Biochemist: Which surface does the binder cover on this two-component sensor histidine kinase from Planctomycetota?

The target is: MSHLWIDPNSCESLAILVESVASVLLTQNPAPICLEVDIDSSIKLPANPNQTVDLIRSMVIQAVAEMTDGGELTITAVDAPGGLELEVADTGRAVELRETRIPFAVAAVGARIHWQNCPQGGAAATVVFRPEQGAARIAA

The starting 65-residue minibinder is: MAWELNFNQIKIKDGDKERWILITRYEKKDGKEVIVFEETFEKEEDMEEMKKFAAKFLEILDKLD

This is the structural model for those sequences.
Amino acid sequence: MSHLWIDPNSCESLAILVESVASVLLTQNPAPICLEVDIDSSIKLPANPNQTVDLIRSMVIQAVAEMTDGGELTITAVDAPGGLELEVADTGRAVELRETRIPFAVAAVGARIHWQNCPQGGAAATVVFRPEQGAARIAA
Amino acid sequence: MAWELNFNQIKIKDGDKERWILITRYEKKDGKEVIVFEETFEKEEDMEEMKKFAAKFLEILDKLD
Repeated sequence: MSHLWIDPNSCESLAILVESVASVLLTQNPAPICLEVDIDSSIKLPANPNQTVDLIRSMVIQAVAEMTDGGELTITAVDAPGGLELEVADTGRAVELRETRIPFAVAAVGARIHWQNCPQGGAAATVVFRPEQGAARIAA
Repeated sequence: MAWELNFNQIKIKDGDKERWILITRYEKKDGKEVIVFEETFEKEEDMEEMKKFAAKFLEILDKLD
């Protein structure tokens, strides 16, 4: 049961896909993680399903790797005028101590990524997806 | 003790609705055996009660080892 995977091709909700990918990854993680997912259920996938899964996986793996003894993880998304933003915040090391290479999954969808330190400690990685051609109000 | 107990938990927020996923992990200190349970709760207090049950189960695992 805990190894069942949502078929990405049947899922249009970013929130559901994040939940599914994160659940699988946390099941495999030995250190205690408290995750909060706060994504409006109406937000659609910003790329095709497989690319979106790869991107979520890459972001979560990267953040969890900075919290080897456990910690807190927060995943949020905002449908902003400049494009959809997906943020993964952790309670790990400061950005200056990390290897912050652009994941292939981010480059593959033409998105941008940046890191910043969190005021309470830890860091956040924010992926900014390109707006669809034409009206910025059309979700992917 | 021969076993360690750790929790991963996921809080899912969807507007005014919240639910929790609790991932309970028992792992032998030598790393050779791992037992993992996953359960979803609509109420946080029910998840916290499950954590208490998990702690009691840890005592059983230690006695069987």

Structural biologist: It covers a helix face from E19 to Q28, the following loop, and a strand from I33 to D38, reaching on to S41. All structures and binding effects here are predicted, not measured. The binder's first strand pairs with the target strand through the backbones of Q9, K11 and K13, while its second strand lies against the helix.

Biochemist: Is the N8L, Q9F, K11L mutant a better binder than the starting design?

Structural biologist: No, it is predicted to be far poorer. Binder N8 hydrogen-bonds to the backbone of target L26, N29 and I33, which leucine's side chain cannot do. F9 loses the pairing with target I33 and the binder shifts, although L11 keeps the lysine's contacts.

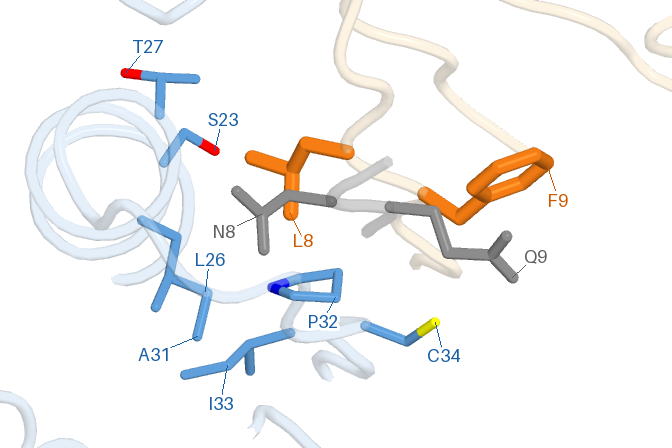
N8L and Q9F near target L26, I33 and C34, with old side chains gray, new ones orange and target residues blue. Throughout, dashed lines are the polar contacts of just the one model drawn; the description keeps to bonds found in a majority of the models.

Biochemist: Do N6Y, I10Y and I23V make a better or a worse binder?

Structural biologist: A much worse one, by prediction. Binder N6 only grazes the target loop, but I10 rests against target S23, L26 and L35, and I23 against L26 and T27. Tyrosine may crowd position 10, though the mutant has no reliable placement to show it.

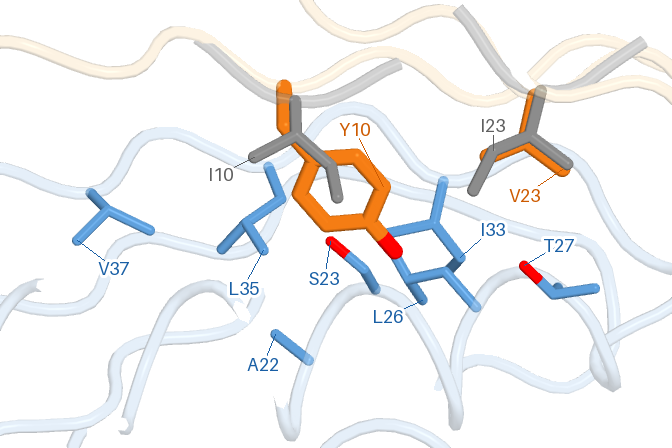
I10Y and I23V overlaid on the earlier pose, near target S23, L26, T27 and L35.

Biochemist: Do I10A and R25K tighten or loosen the modelled complex?

Structural biologist: They loosen it greatly, leaving its arrangement uncertain. Alanine probably underfills I10's space between the target's helix and strand. Lysine may also miss R25's hydrogen bond to the target T27 backbone.

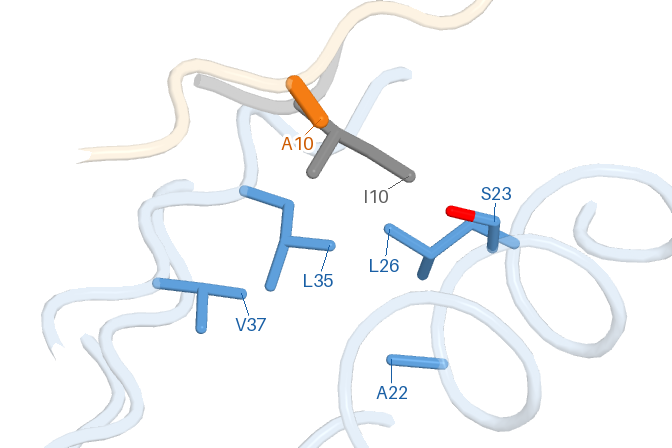
I10A beside target S23, L26 and L35.

Biochemist: Is the N8H, W20Y, I21K mutant an improvement or a regression?

Structural biologist: A predicted improvement, and it becomes the running best. H8 keeps the asparagine's hydrogen bonds and adds packing against target N29 and P32. Where I21 simply leans on target E19, the positive K21 forms a salt bridge with it and hydrogen-bonds to S23. Neither residue at binder position 20 makes steady contact.

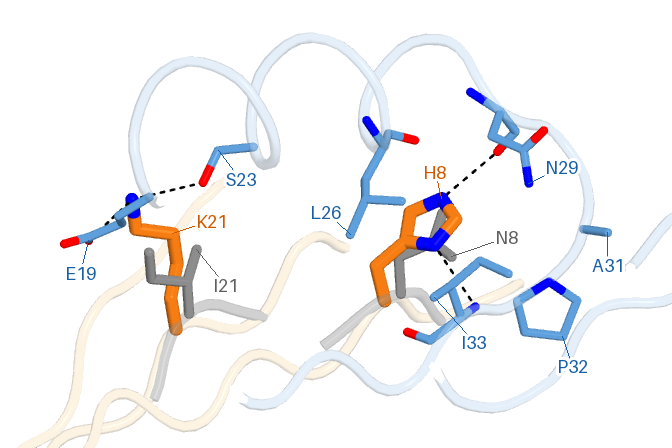
N8H and I21K with target E19, S23, N29 and P32.

Biochemist: Do H8E, I10S and I23Y reduce affinity?

Structural biologist: Yes, computed affinity falls sharply, and no dependable pose emerges. Glutamate probably cannot replace H8 as a donor to the target backbone, serine gives up I10's hydrophobic bulk, and tyrosine may crowd I23's place beside target S23.

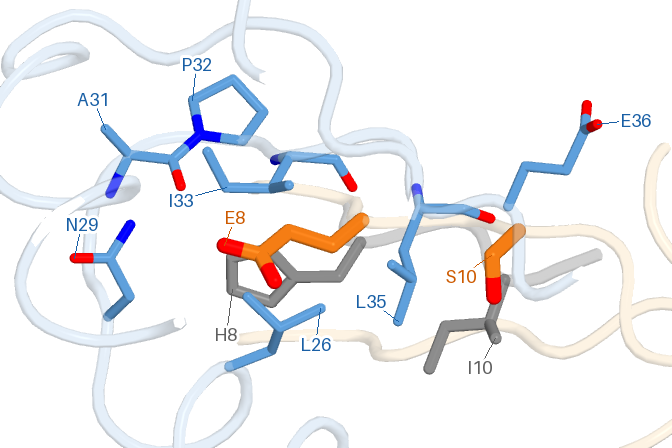
H8E and I10S overlaid on the earlier pose, near target L26, N29, I33 and L35.

Biochemist: Does the H8V, Q9W mutant bind better than the running best?

Structural biologist: No, it is expected to bind far more poorly. Valine cannot supply H8's hydrogen bonds, and tryptophan puts a large ring where Q9 meets target C34. With the placement unresolved, either explanation is tentative.

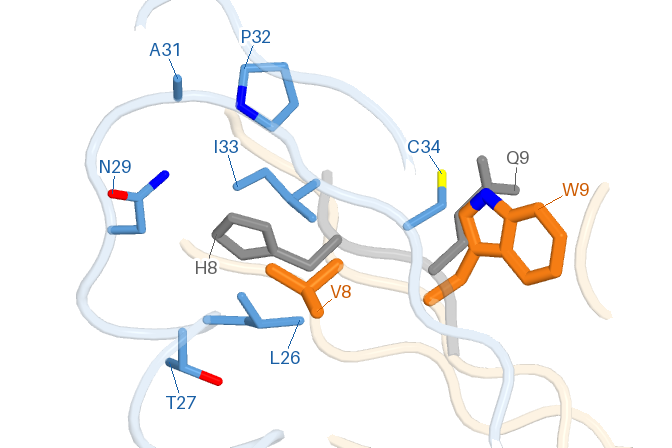
H8V and Q9W near target L26, N29, I33 and C34.

Biochemist: Is the binder better or worse with M1K and K21I?

Structural biologist: Neither; predicted binding is comparable, so the running best stays. Binder position 1 has no steady contact either way. Restoring I21 trades the bonds to target E19 and S23 for packing on E19. That suggests the earlier gain owes more to H8 than K21, though N8H is not separated from W20Y.

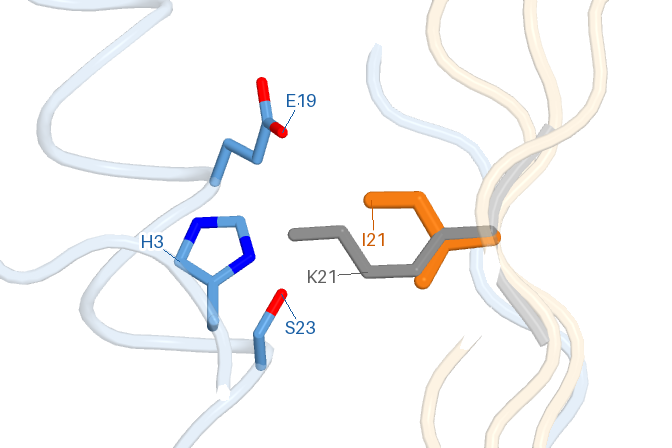
K21I beside target E19 and S23.

Biochemist: Is the complex tighter or looser with K21H and V36L?

Structural biologist: Much looser in the model. H21 only brushes target E19 and S23, and L36, on the binder's third strand, loses valine's packing against target T27. Binder R25 also loses its bond to T27. Since I21 is tolerated, the missing salt bridge alone seems an insufficient explanation.

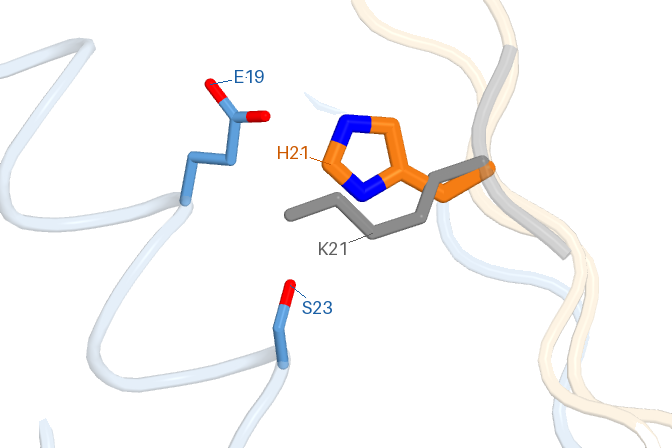
K21H beside target E19 and S23.

Biochemist: Are H8M and I12Y a step forward or back?

Structural biologist: A large predicted step back, with no trustworthy pose. Methionine lacks H8's hydrogen-bonding ring, and tyrosine may be too large for I12's place against target E19 and V37.

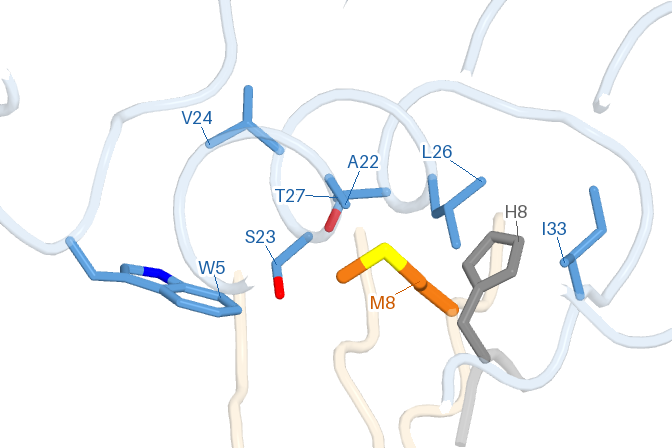
H8M near target L26, T27 and I33.

Biochemist: Do Q9S, K11F and R25H cost affinity?

Structural biologist: Yes, expected affinity drops steeply. S9 and F11 preserve the strand pairing, but the shorter H25 loses arginine's hydrogen bond to target T27 and its packing against N29 and P30. Binder H8 and I12 also lose packing against target I33 and V37, respectively.

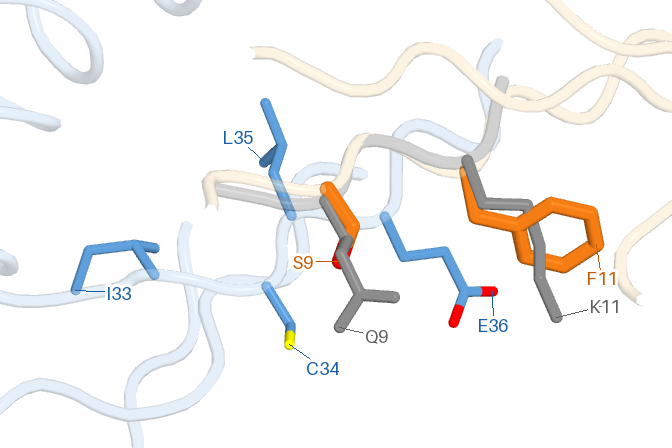
K11F and Q9S along target I33, C34, L35 and E36.

Biochemist: Does the Q9L, R25Q, V36S mutant beat the running best?

Structural biologist: No, its modelled binding is far poorer. L9 loses the pairing with target I33. Q25 keeps the bond to target T27 but not the loop packing, and the small, polar S36 lets go of T27. Binder H8 also loses its hold on target L26.

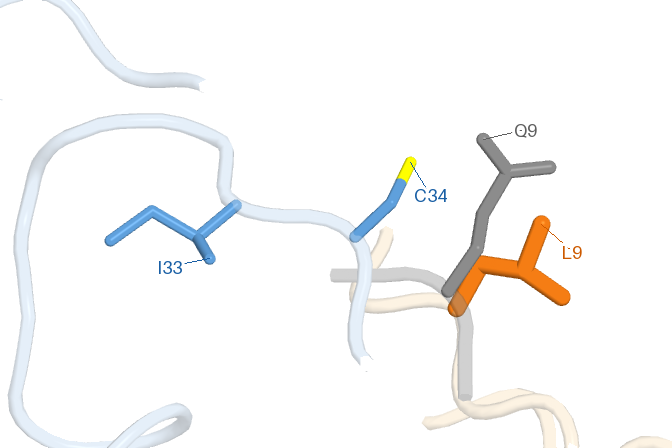
Q9L beside target I33 and C34.

Biochemist: Do Q9Y, D14P and K21M help or hurt?

Structural biologist: They hurt predicted binding badly, and the binder cannot be placed with confidence. Proline may distort the first strand while removing D14's hydrogen bonds to target S41. Methionine lacks K21's charge for target E19, and tyrosine adds bulk near target C34.

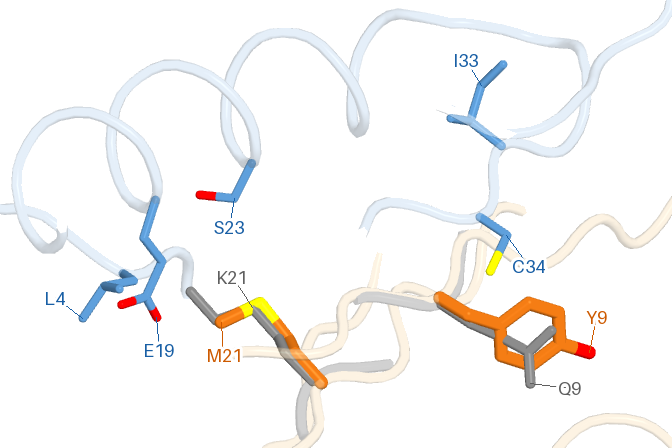
Q9Y and K21M with target E19, S23, I33 and C34.

Biochemist: Do Q9E and E38I tighten or loosen the complex?

Structural biologist: They tighten it in the model, and both mutations join the running best. E9 keeps the backbone pairing but loses glutamine's packing against target C34. On the third strand, E38 hardly reaches target S23, whereas I38 settles against T27, as binder I23 now does too. A more hydrophobic cover for that threonine plausibly helps, but neither mutation is tested alone.

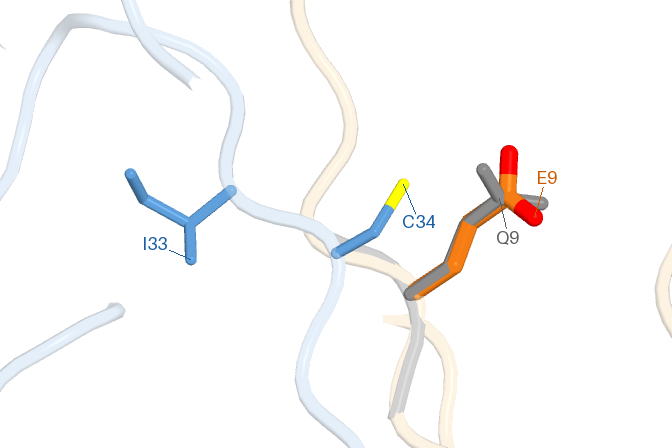
Q9E beside target I33 and C34.

Biochemist: Are N6H, I12V and E27D an improvement or a regression?

Structural biologist: A large computed regression. H6 still touches target P32 but loses N6's hydrogen bond to the P30 backbone, and the shorter V12 no longer reaches target V37. Binder position 27 only skims the loop either way.

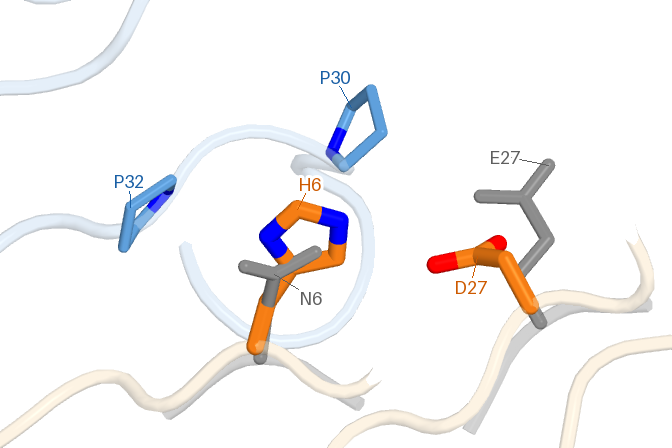
N6H and E27D near target P30 and P32.

Biochemist: Does affinity fall with H8L and K21H?

Structural biologist: Yes, predicted affinity falls a long way. L8 rests against target L26 and T27 without histidine's hydrogen bonds, and binder E9 loses its pairing with target I33. H21 hydrogen-bonds to target E19 but gives up the salt bridge and the bond to S23.

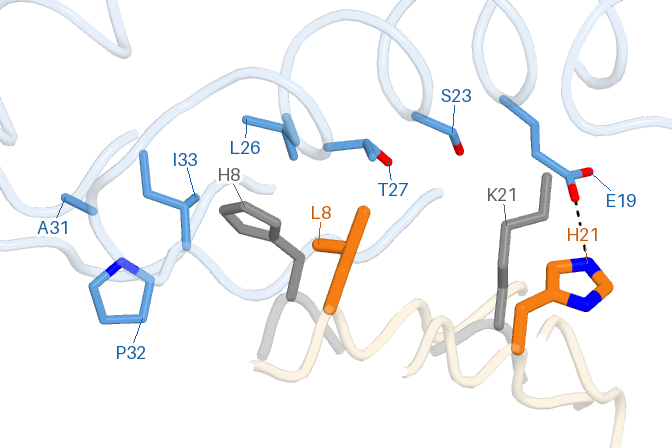
H8L and K21H with target E19, S23, L26 and I33.

Biochemist: Is the N6I, I10M, R19H mutant a better binder?

Structural biologist: No, it is predicted to be on par, so the running best stands. I6 exchanges a hydrogen bond for broader packing along target P30 to P32. Flexible, hydrophobic M10 keeps I10's contacts and also reaches target E19. Binder H19 replaces arginine's salt bridge to that glutamate with a hydrogen bond.

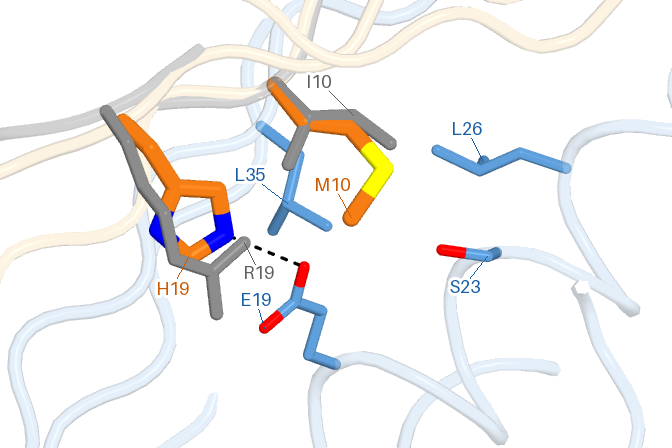
I10M and R19H near target E19, S23, L26 and L35.

Biochemist: Do K21H and I23L leave the binder better or worse?

Structural biologist: Far worse, as computed. H21 again trades lysine's contacts for a hydrogen bond to target E19, while L23 keeps target L26 and T27. Both positions lose target S23, which may matter, though these modest changes do not fully explain the drop.

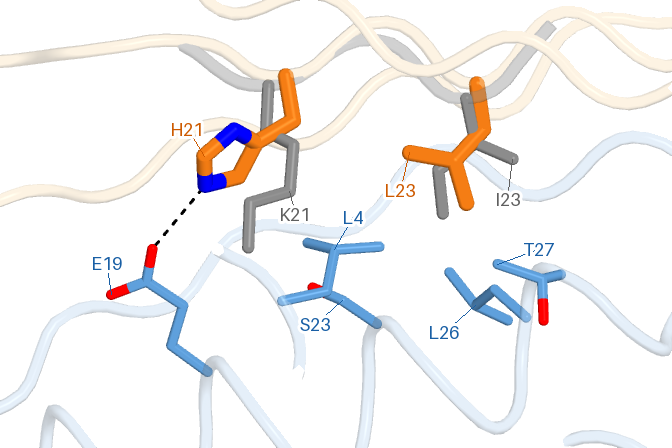
I23L and K21H against target E19, S23, L26 and T27.

Biochemist: Is the complex tighter or looser with I10V, K11L and R25V?

Structural biologist: Much looser by prediction, with no settled pose. Valine may underfill position 10, and at 25 it cannot reproduce arginine's bond to target T27. Binder K11 pairs through its backbone, which leucine preserves in an earlier mutant.

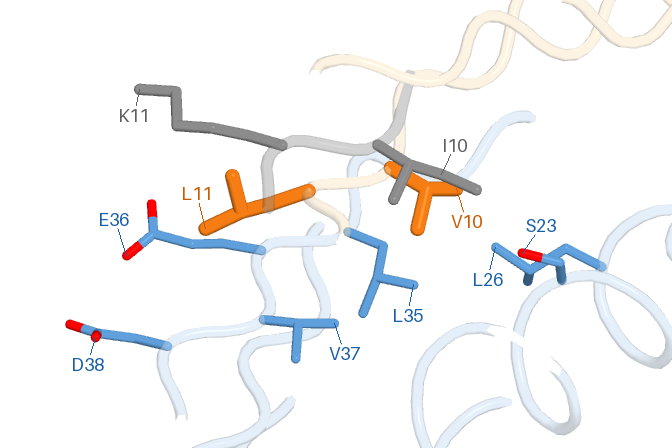
I10V and K11L overlaid on the earlier pose, near target L26, L35, E36 and V37.

Biochemist: Which design is best overall?

Structural biologist: The one carrying N8H, Q9E, W20Y, I21K and E38I. It has a confidently modelled interface and is predicted to bind far better than the start.

Its sequence is: MAWELNFHEIKIKDGDKERYKLITRYEKKDGKEVIVFIETFEKEEDMEEMKKFAAKFLEILDKLD

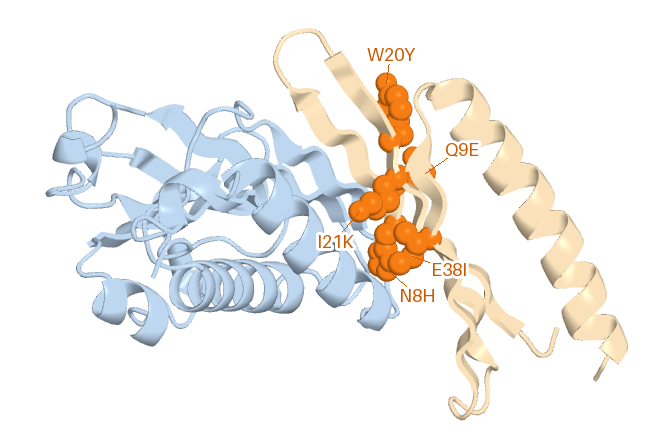
The whole final complex, with the target pale blue, the binder pale orange and side chains that differ from the start as orange spheres.

Biochemist: So what does this target want from a binder?

Structural biologist: The predictions favor a strand that pairs with target I33, L35 and V37 through binder positions 9, 11 and 13. They favor a hydrogen-bond donor at 8, with histidine also packing against the loop, isoleucine or methionine at 10, and isoleucine at 12. Binder K13 meets the acidic target E36 and D38, though it is never varied.

Over the helix, the favored design surrounds target T27 with hydrophobic I23, V36 and I38, and reaches its backbone with R25. Binder R19 and K21 complement target E19, although either salt bridge seems dispensable.

The predictions disfavor mutants with aliphatic or acidic residues at 8, small or aromatic ones at 10, bulky hydrophobics at 9, histidine at 21, or replacements for R25. Because the mutations come in groups, each of these preferences remains an inference.